Substitutions in a minibinder against a DUF669 domain-containing protein

The target is a DUF669 domain-containing protein.

Target sequence: MATLNFDANQVEPTNSLEPIPAGKYVAVITDSEMKPTKAGTGQYLQLTFEIIEGEFKGRLLWVRLNLDNPNETAVQIAQAELSAICRAAGVMIAKDSQELHSLPMMINVRLKRRIDTGEMHNEIRGYSATAPAPASNPAQASTAPWKR

Starting binder: GGRAYSREEIREVLRVAVKYKDIPVAEVMRRMRAQGYSERAVLLYWILEEIGVFDEDSAYYKLEAVARNQ

Structure prediction before any mutation:
């Protein structure tokens, strides 16, 4: 038996999800999953972003895209955001969300206060490339999951 | 395009969303109509609940971009 003189109230737990500072971070998408909406009338694509360099390497951020929703405006918002993500990743035609995985991009992270809880949280507000966009004809040019 | 929602419109509807946070969306929309809210305000409530945005600045940003593309 070992004596523990440990006060858990004095130490932050290792699984704390405290917000990170506002700023730009290099991140990749590490996971994507379709999930039902709260109302049950549609689905959203949840993307998991992982920061891959700097002080906050390994931190996760989530984005929800209402790509299948009876609310036309919600779909339009999701499509505009997905377009920005695709452009940042250099994948202009994506057949499957897995094609966006593990592709570095710059994310613009903001720190916002939720008006319903008063708690601070992170929001990804923008996406940009970490390198010049390819000018060539990539092998995935034949897929068109989103087209205007 | 279409016209963007004003910050005042968004603020009012966010207040509604906070007030009824534990009430189903369809029921809140019904109550808003019964209370004389315009269909524009009711639709805005639905949009904000579907996209899960509880911040005026973020809501304005997302909605303004869509309105410019209308």

All structures and binding effects here are computed estimates that await experimental confirmation.

1. Q: Binder loop residue F54 lies against target I115 and D116, and S58 in helix 4 hydrogen-bonds to target E123. My budget covers only mutants that improve binding. Does F54Y/S58T qualify?

A: It qualifies; predicted binding goes up, and this mutant becomes the template for further substitutions. Y54 keeps those contacts, including a backbone hydrogen bond to target I115, and adds target R114, while T58 rests against target E123. Broader packing may explain the gain, though neither substitution is isolated.

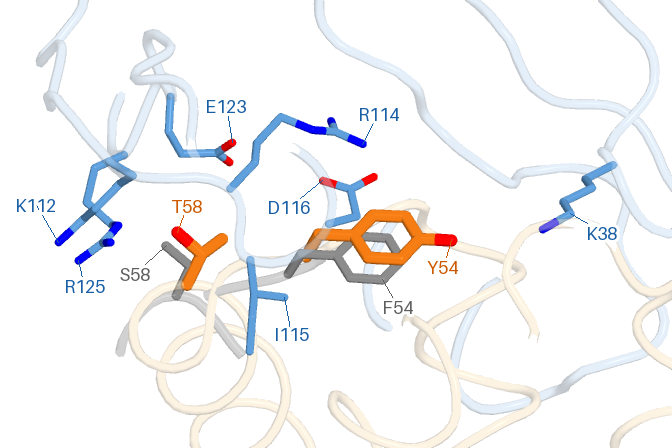
F54Y/S58T near target R114, I115, D116 and E123, with old side chains gray, new ones orange and target residues blue. Throughout, dashed lines are the polar contacts of just the one model drawn; the text goes by what most predictions agree on, which may be fewer bonds.

2. Q: Binder L43, in helix 3, only grazes target N71. Should I expect L43N to boost binding?

A: Yes, a boost is predicted, and the template takes on L43N. N43 hydrogen-bonds to target N71, whose amide probably suits a polar partner better than a leucine.

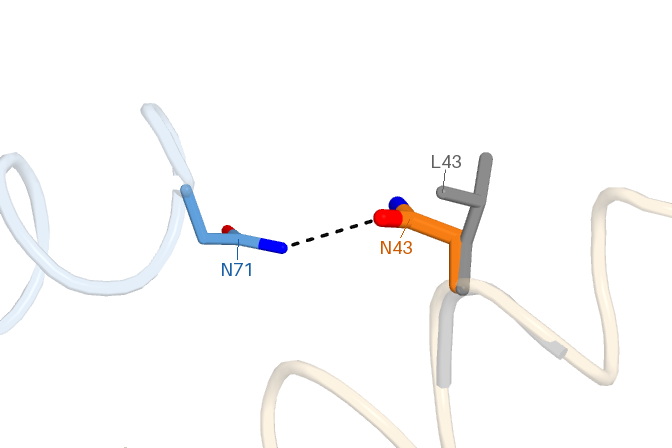
L43N beside target N71.

3. Q: In binder helix 3, W46 covers target P70 and N71, and E50 hydrogen-bonds to target N66 and N69. In helix 4, D57 forms a salt bridge with target K112. Is W46S/E50M/D57M positive, negative or null for affinity?

A: Strongly negative, by prediction. The binder can no longer be placed reliably, so its new contacts are unknown. Removing an aromatic ring and two carboxylates together probably costs too many anchors.

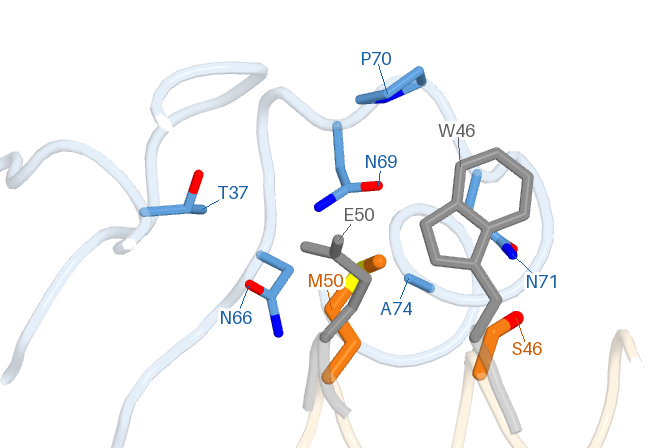
W46S/E50M near target N66, N69, P70 and N71.

4. Q: Binder Y54 lies along target R114, I115 and D116, and V66 in helix 4 meets target Q76 and I77. Should I prioritize Y54E/V66A?

A: No, deprioritize it; predicted binding falls. E54 gains a salt bridge to target R114 but packs less widely and approaches the like-charged target D116. A66 keeps its partners with a smaller side chain. Repulsion and thinner packing could both contribute.

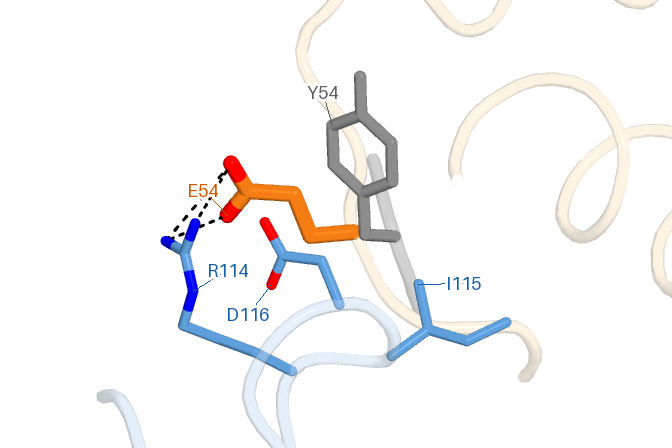
Y54E beside target R114, I115 and D116.

5. Q: Binder G2, near the N-terminus, and E8, in helix 1, make no lasting target contact, while loop residue G52 brushes target R114. Does G2P/E8R/G52Q improve complementarity?

A: Yes, modelled binding improves, and all three substitutions enter the template. Q52 settles against target K38, and binder V25 now reaches target A39. These contacts may explain the gain, although P2 and R8, still off the interface, could act through the fold.

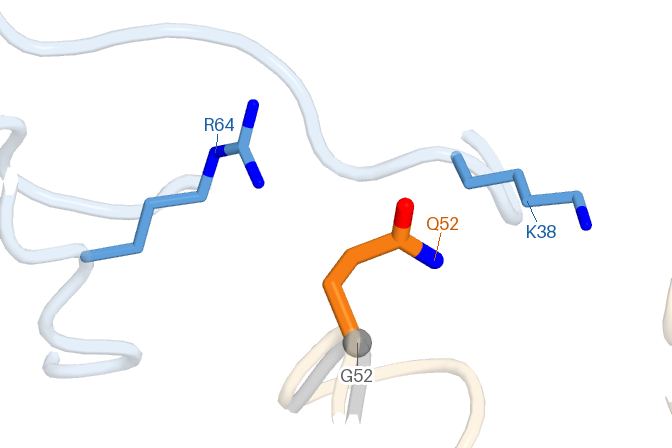
G52Q with target K38 and R64.

6. Q: Binder W46 rests on the target loop at P70 and N71. Up, down or flat: how does W46S alone affect binding?

A: Down, in the prediction. S46 hydrogen-bonds to target N71 but leaves target P70. A small hydroxyl apparently cannot replace a broad ring lying against proline.

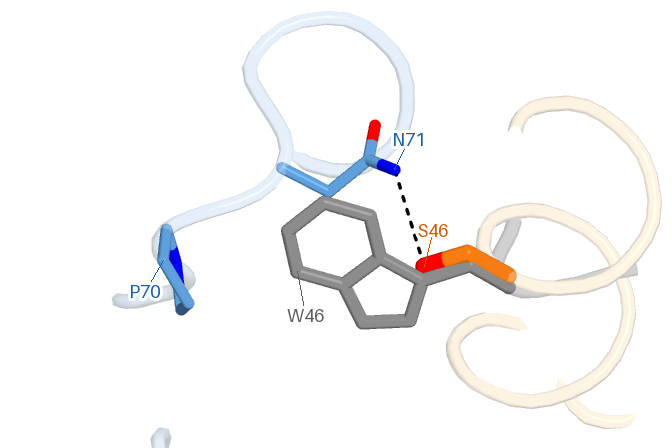
W46S next to target P70 and N71.

7. Q: Binder L14, in helix 1, touches target I115, and L63, in helix 4, skims target T73 and I77. Does L14W/L63S qualify for a budget reserved for better binders?

A: It doesn't; predicted binding drops sharply. W14 still meets target I115, while S63 has no lasting contact. Binder V18 loses target D116, and target E123 loses binder T58 and sits near the like-charged binder D55. The bulky ring may displace its neighbors, or serine may weaken helix 4.

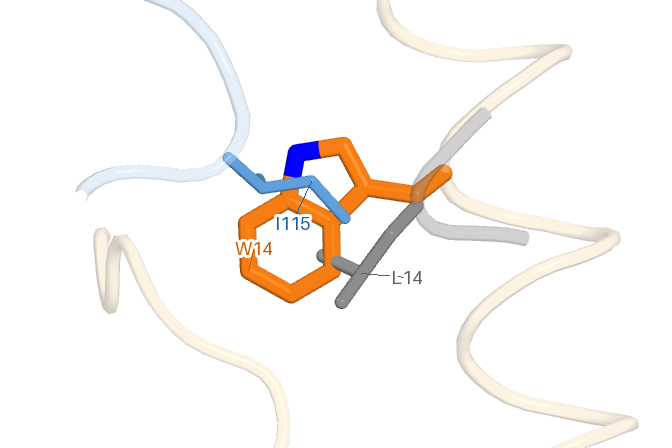
L14W beside target I115.

8. Q: Binder loop residue D55 leans on target K112, D57 forms salt bridges with target K112 and R125, and the terminal Q70 grazes target Q76. Should I expect a boost from D55E/D57N/Q70T?

A: No, expect a decline. E55 keeps target K112, but N57 hardly reaches it, and T70 has no stable partner. Losing the salt bridges from binder position 57 is the likeliest cause.

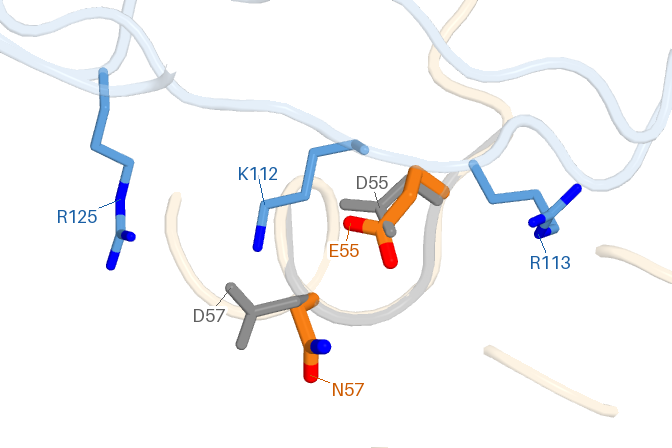
D55E/D57N near target K112, R113 and R125.

9. Q: Binder Q52 meets target K38, and Y54 lies against target R114 and D116. How does Q52E/Y54W rate for affinity: positive, negative or null?

A: Null, as far as the prediction shows, so the template stays. E52 trades target K38 for a salt bridge with target R64. W54 keeps the backbone bond to target I115 and packs along the same loop. Both substitutions may be tolerated, or their effects may cancel.

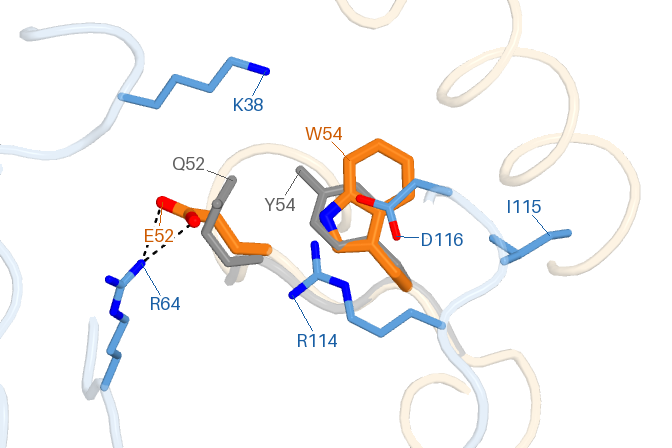
Q52E/Y54W with target K38, R64, R114, I115 and D116.

10. Q: Binder I47, in helix 3, sits against target T73, and Q52 against target K38. Should I prioritize making I47Q/Q52D?

A: No; computed binding falls steeply. Q47 hydrogen-bonds to target T73 and D52 forms a salt bridge with target R114, but binder V25 loses target A39 and binder N43 loses its bond to target N71. The new polar pairs may not repay these losses and the cost of shedding water.

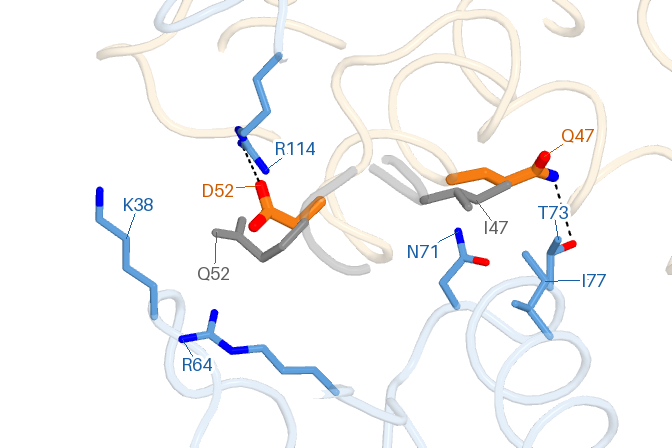
I47Q/Q52D among target K38, R64, T73 and R114.

11. Q: Binder W46 covers target P70 and N71, Q52 touches target K38, and Y54 contacts target R114, I115 and D116. Does W46N/Q52G/Y54W improve the fit?

A: No, predicted binding worsens. W54 holds its loop and N46 hydrogen-bonds to target N71, but the packing on target P70 and K38 goes. Binder V25 loses target A39, E49 its salt bridge to target K38, and T58 a hydrogen bond to target E123. Given mutant 6, removing W46 probably contributes.

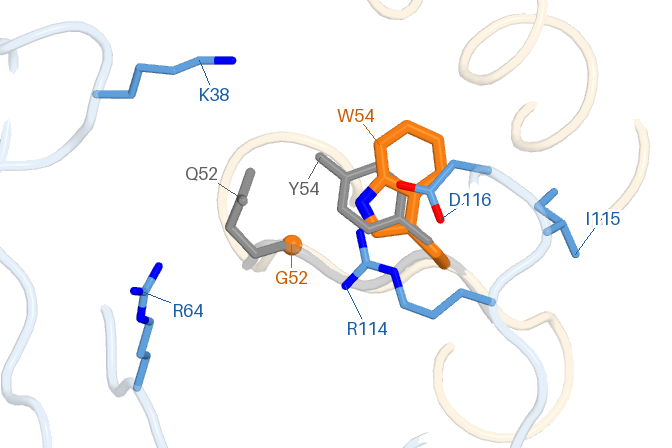
Q52G/Y54W near target K38, R64, R114, I115 and D116.

12. Q: In binder helix 3, E49 pairs with target K38, E50 bonds to target N66 and N69, and I51 nestles against target A74 and I77. Does E49Y/E50F/I51V send binding up, send it down or leave it flat?

A: Far down, as modelled. Y49 touches target A39 in place of the salt bridge. F50 spreads over target T37, N69, P70 and N71 but loses the N69 hydrogen bond, and V51 no longer reaches target A74. Aromatic surface seems a poor exchange for these polar pairs and snug packing.

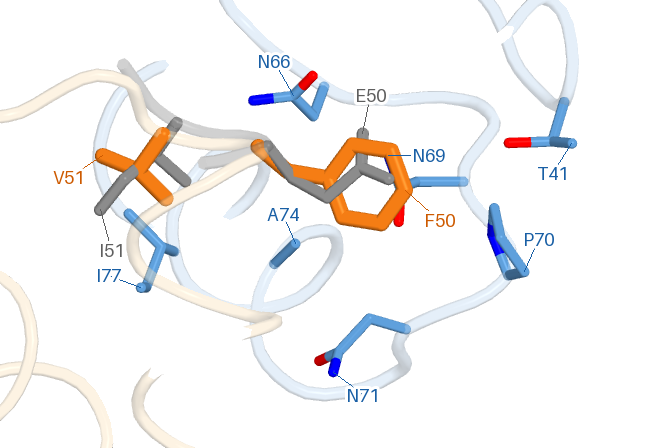
E50F/I51V with target N66, N69, P70, A74 and I77.

13. Q: Binder E50 hydrogen-bonds to target N66 and N69, and D55 rests on target K112. If I can afford only improvements, does E50K/D55N qualify?

A: It doesn't; predicted binding is much weaker. K50 hydrogen-bonds to target T41 instead of N69, and N55 adds a bond to the backbone of target R113. Binder E49 loses target K38 and binder V25 loses target A39, perhaps because added positive charge unsettles that lysine-bearing loop.

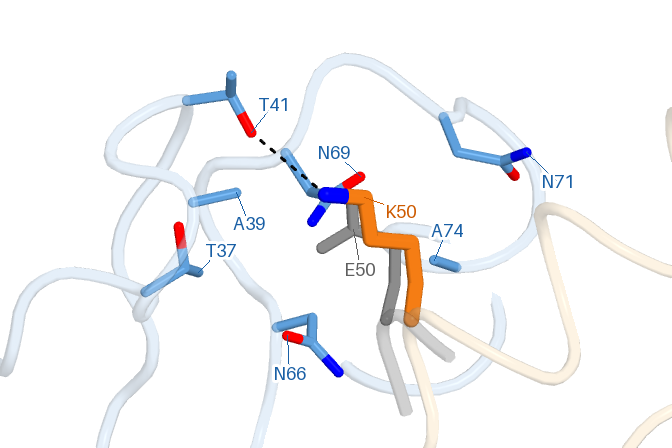
E50K near target A39, T41, N66 and N69.

14. Q: Binder V18, in helix 1, contacts target I115 and D116, while K62, in helix 4, lies on target I77 and pairs with target E81. Should I expect V18W/K62N to boost binding?

A: No, expect a large decline. W18 adds target R114, N62 loses the salt bridge, and the binder shifts position. Despite new contacts elsewhere, binder N43 loses its bond to target N71 and W46 leaves target P70. Crowding or the missing charge pair could be responsible.

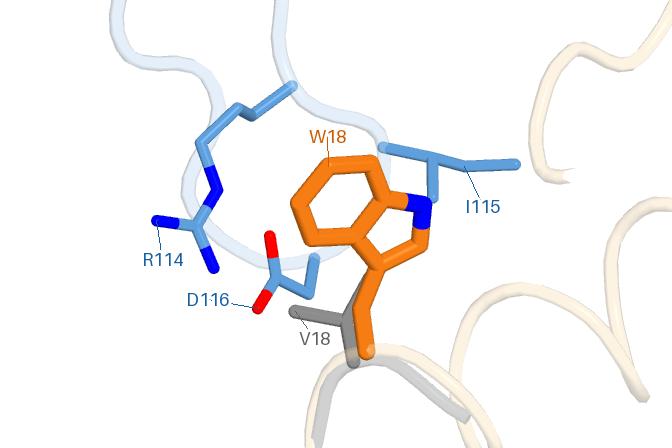
V18W beside target R114, I115 and D116, with the old binder laid onto the new pose.

15. Q: Binder E50 bonds to target N66 and N69, and D57 pairs with target K112 and R125. Is E50Q/D57Y positive, negative or null for affinity?

A: Negative, by prediction. Q50 preserves the glutamate's contacts, but Y57 only brushes the two basic residues. Binder E49 also loses target K38, among other losses. As in mutant 8, the missing salt bridges probably matter.

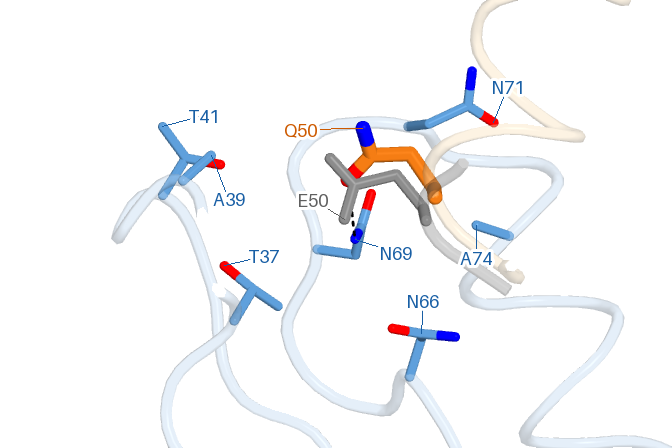
E50Q among target T41, N66, N69 and N71.

16. Q: Binder loop residue K21 skims target K38, E50 bonds to target N66 and N69, and Y61, in helix 4, lies on target R125 and bonds to its backbone. Should I prioritize K21P/E50R/Y61R?

A: No; predicted binding falls a long way. P21 has no lasting contact, and R50 loses the hydrogen bond to target N69. R61 pairs with target E123 but sits near the like-charged target R125. Salt bridges from binder E49 to target K38 and binder D57 to target R125 vanish, suggesting that these basic patches resist added positive charge.

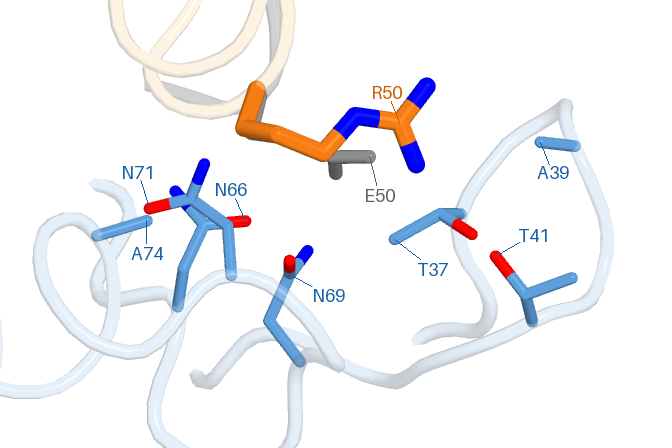
E50R with target T41, N66, N69 and N71.

17. Q: Binder D55 lies against target K112. Does D55W improve complementarity at the interface?

A: No, modelled binding worsens greatly. W55 touches target K112, R114 and E123 and hydrogen-bonds to E123, while binder V25 loses target A39. These contacts do not explain so large a drop.

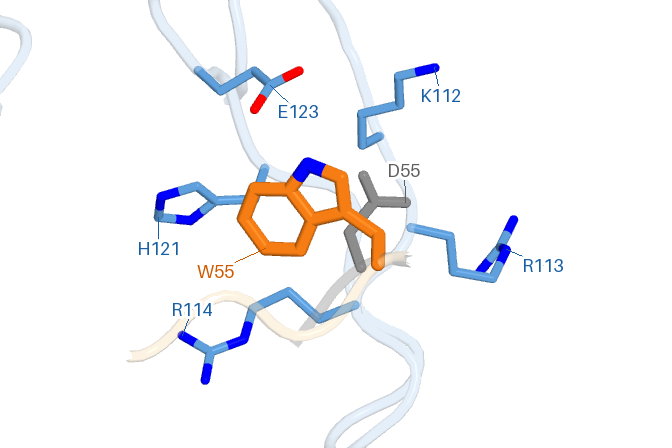
D55W near target K112, R114, H121 and E123.

The best design is mutant 5, which carries G2P/E8R/L43N/G52Q/F54Y/S58T and is predicted to bind far better than the starting binder.

Final binder: GPRAYSRREIREVLRVAVKYKDIPVAEVMRRMRAQGYSERAVNLYWILEEIQVYDEDTAYYKLEAVARNQ

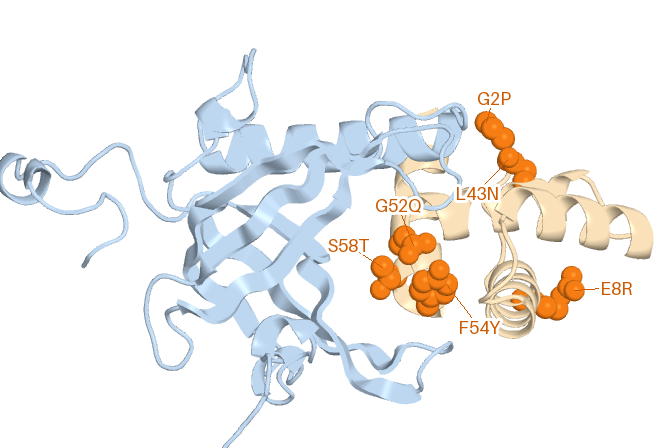
The final complex, with the target pale blue, the binder pale orange and side chains that differ from the start as orange spheres.

In binder helix 3, the predictions favor an amide at 43 for target N71, tryptophan at 46 for target P70, and acids at 49 and 50 for target K38 and N69. Isoleucines at 47 and 51, with V66 from helix 4, cover the target helix from T73 to I77. In the following binder loop, they favor glutamine or perhaps glutamate at 52, an aromatic ring at 54 along target R114 to D116, and aspartate over tryptophan at 55. In helix 4, they favor an acid at 57 for target K112 and R125, threonine at 58 for target E123, tyrosine at 61 for target R125, and lysine at 62 for target E81.

The predictions disfavor small polar residues at binder position 46, basic or hydrophobic ones at 50, loss of the charge at 57, and tryptophan at 14, 18 or 55. Only positions 43, 46 and 55 are tested singly, so the other preferences are inferred from combined substitutions. Throughout, a new contact tends not to help when established ones are lost with it.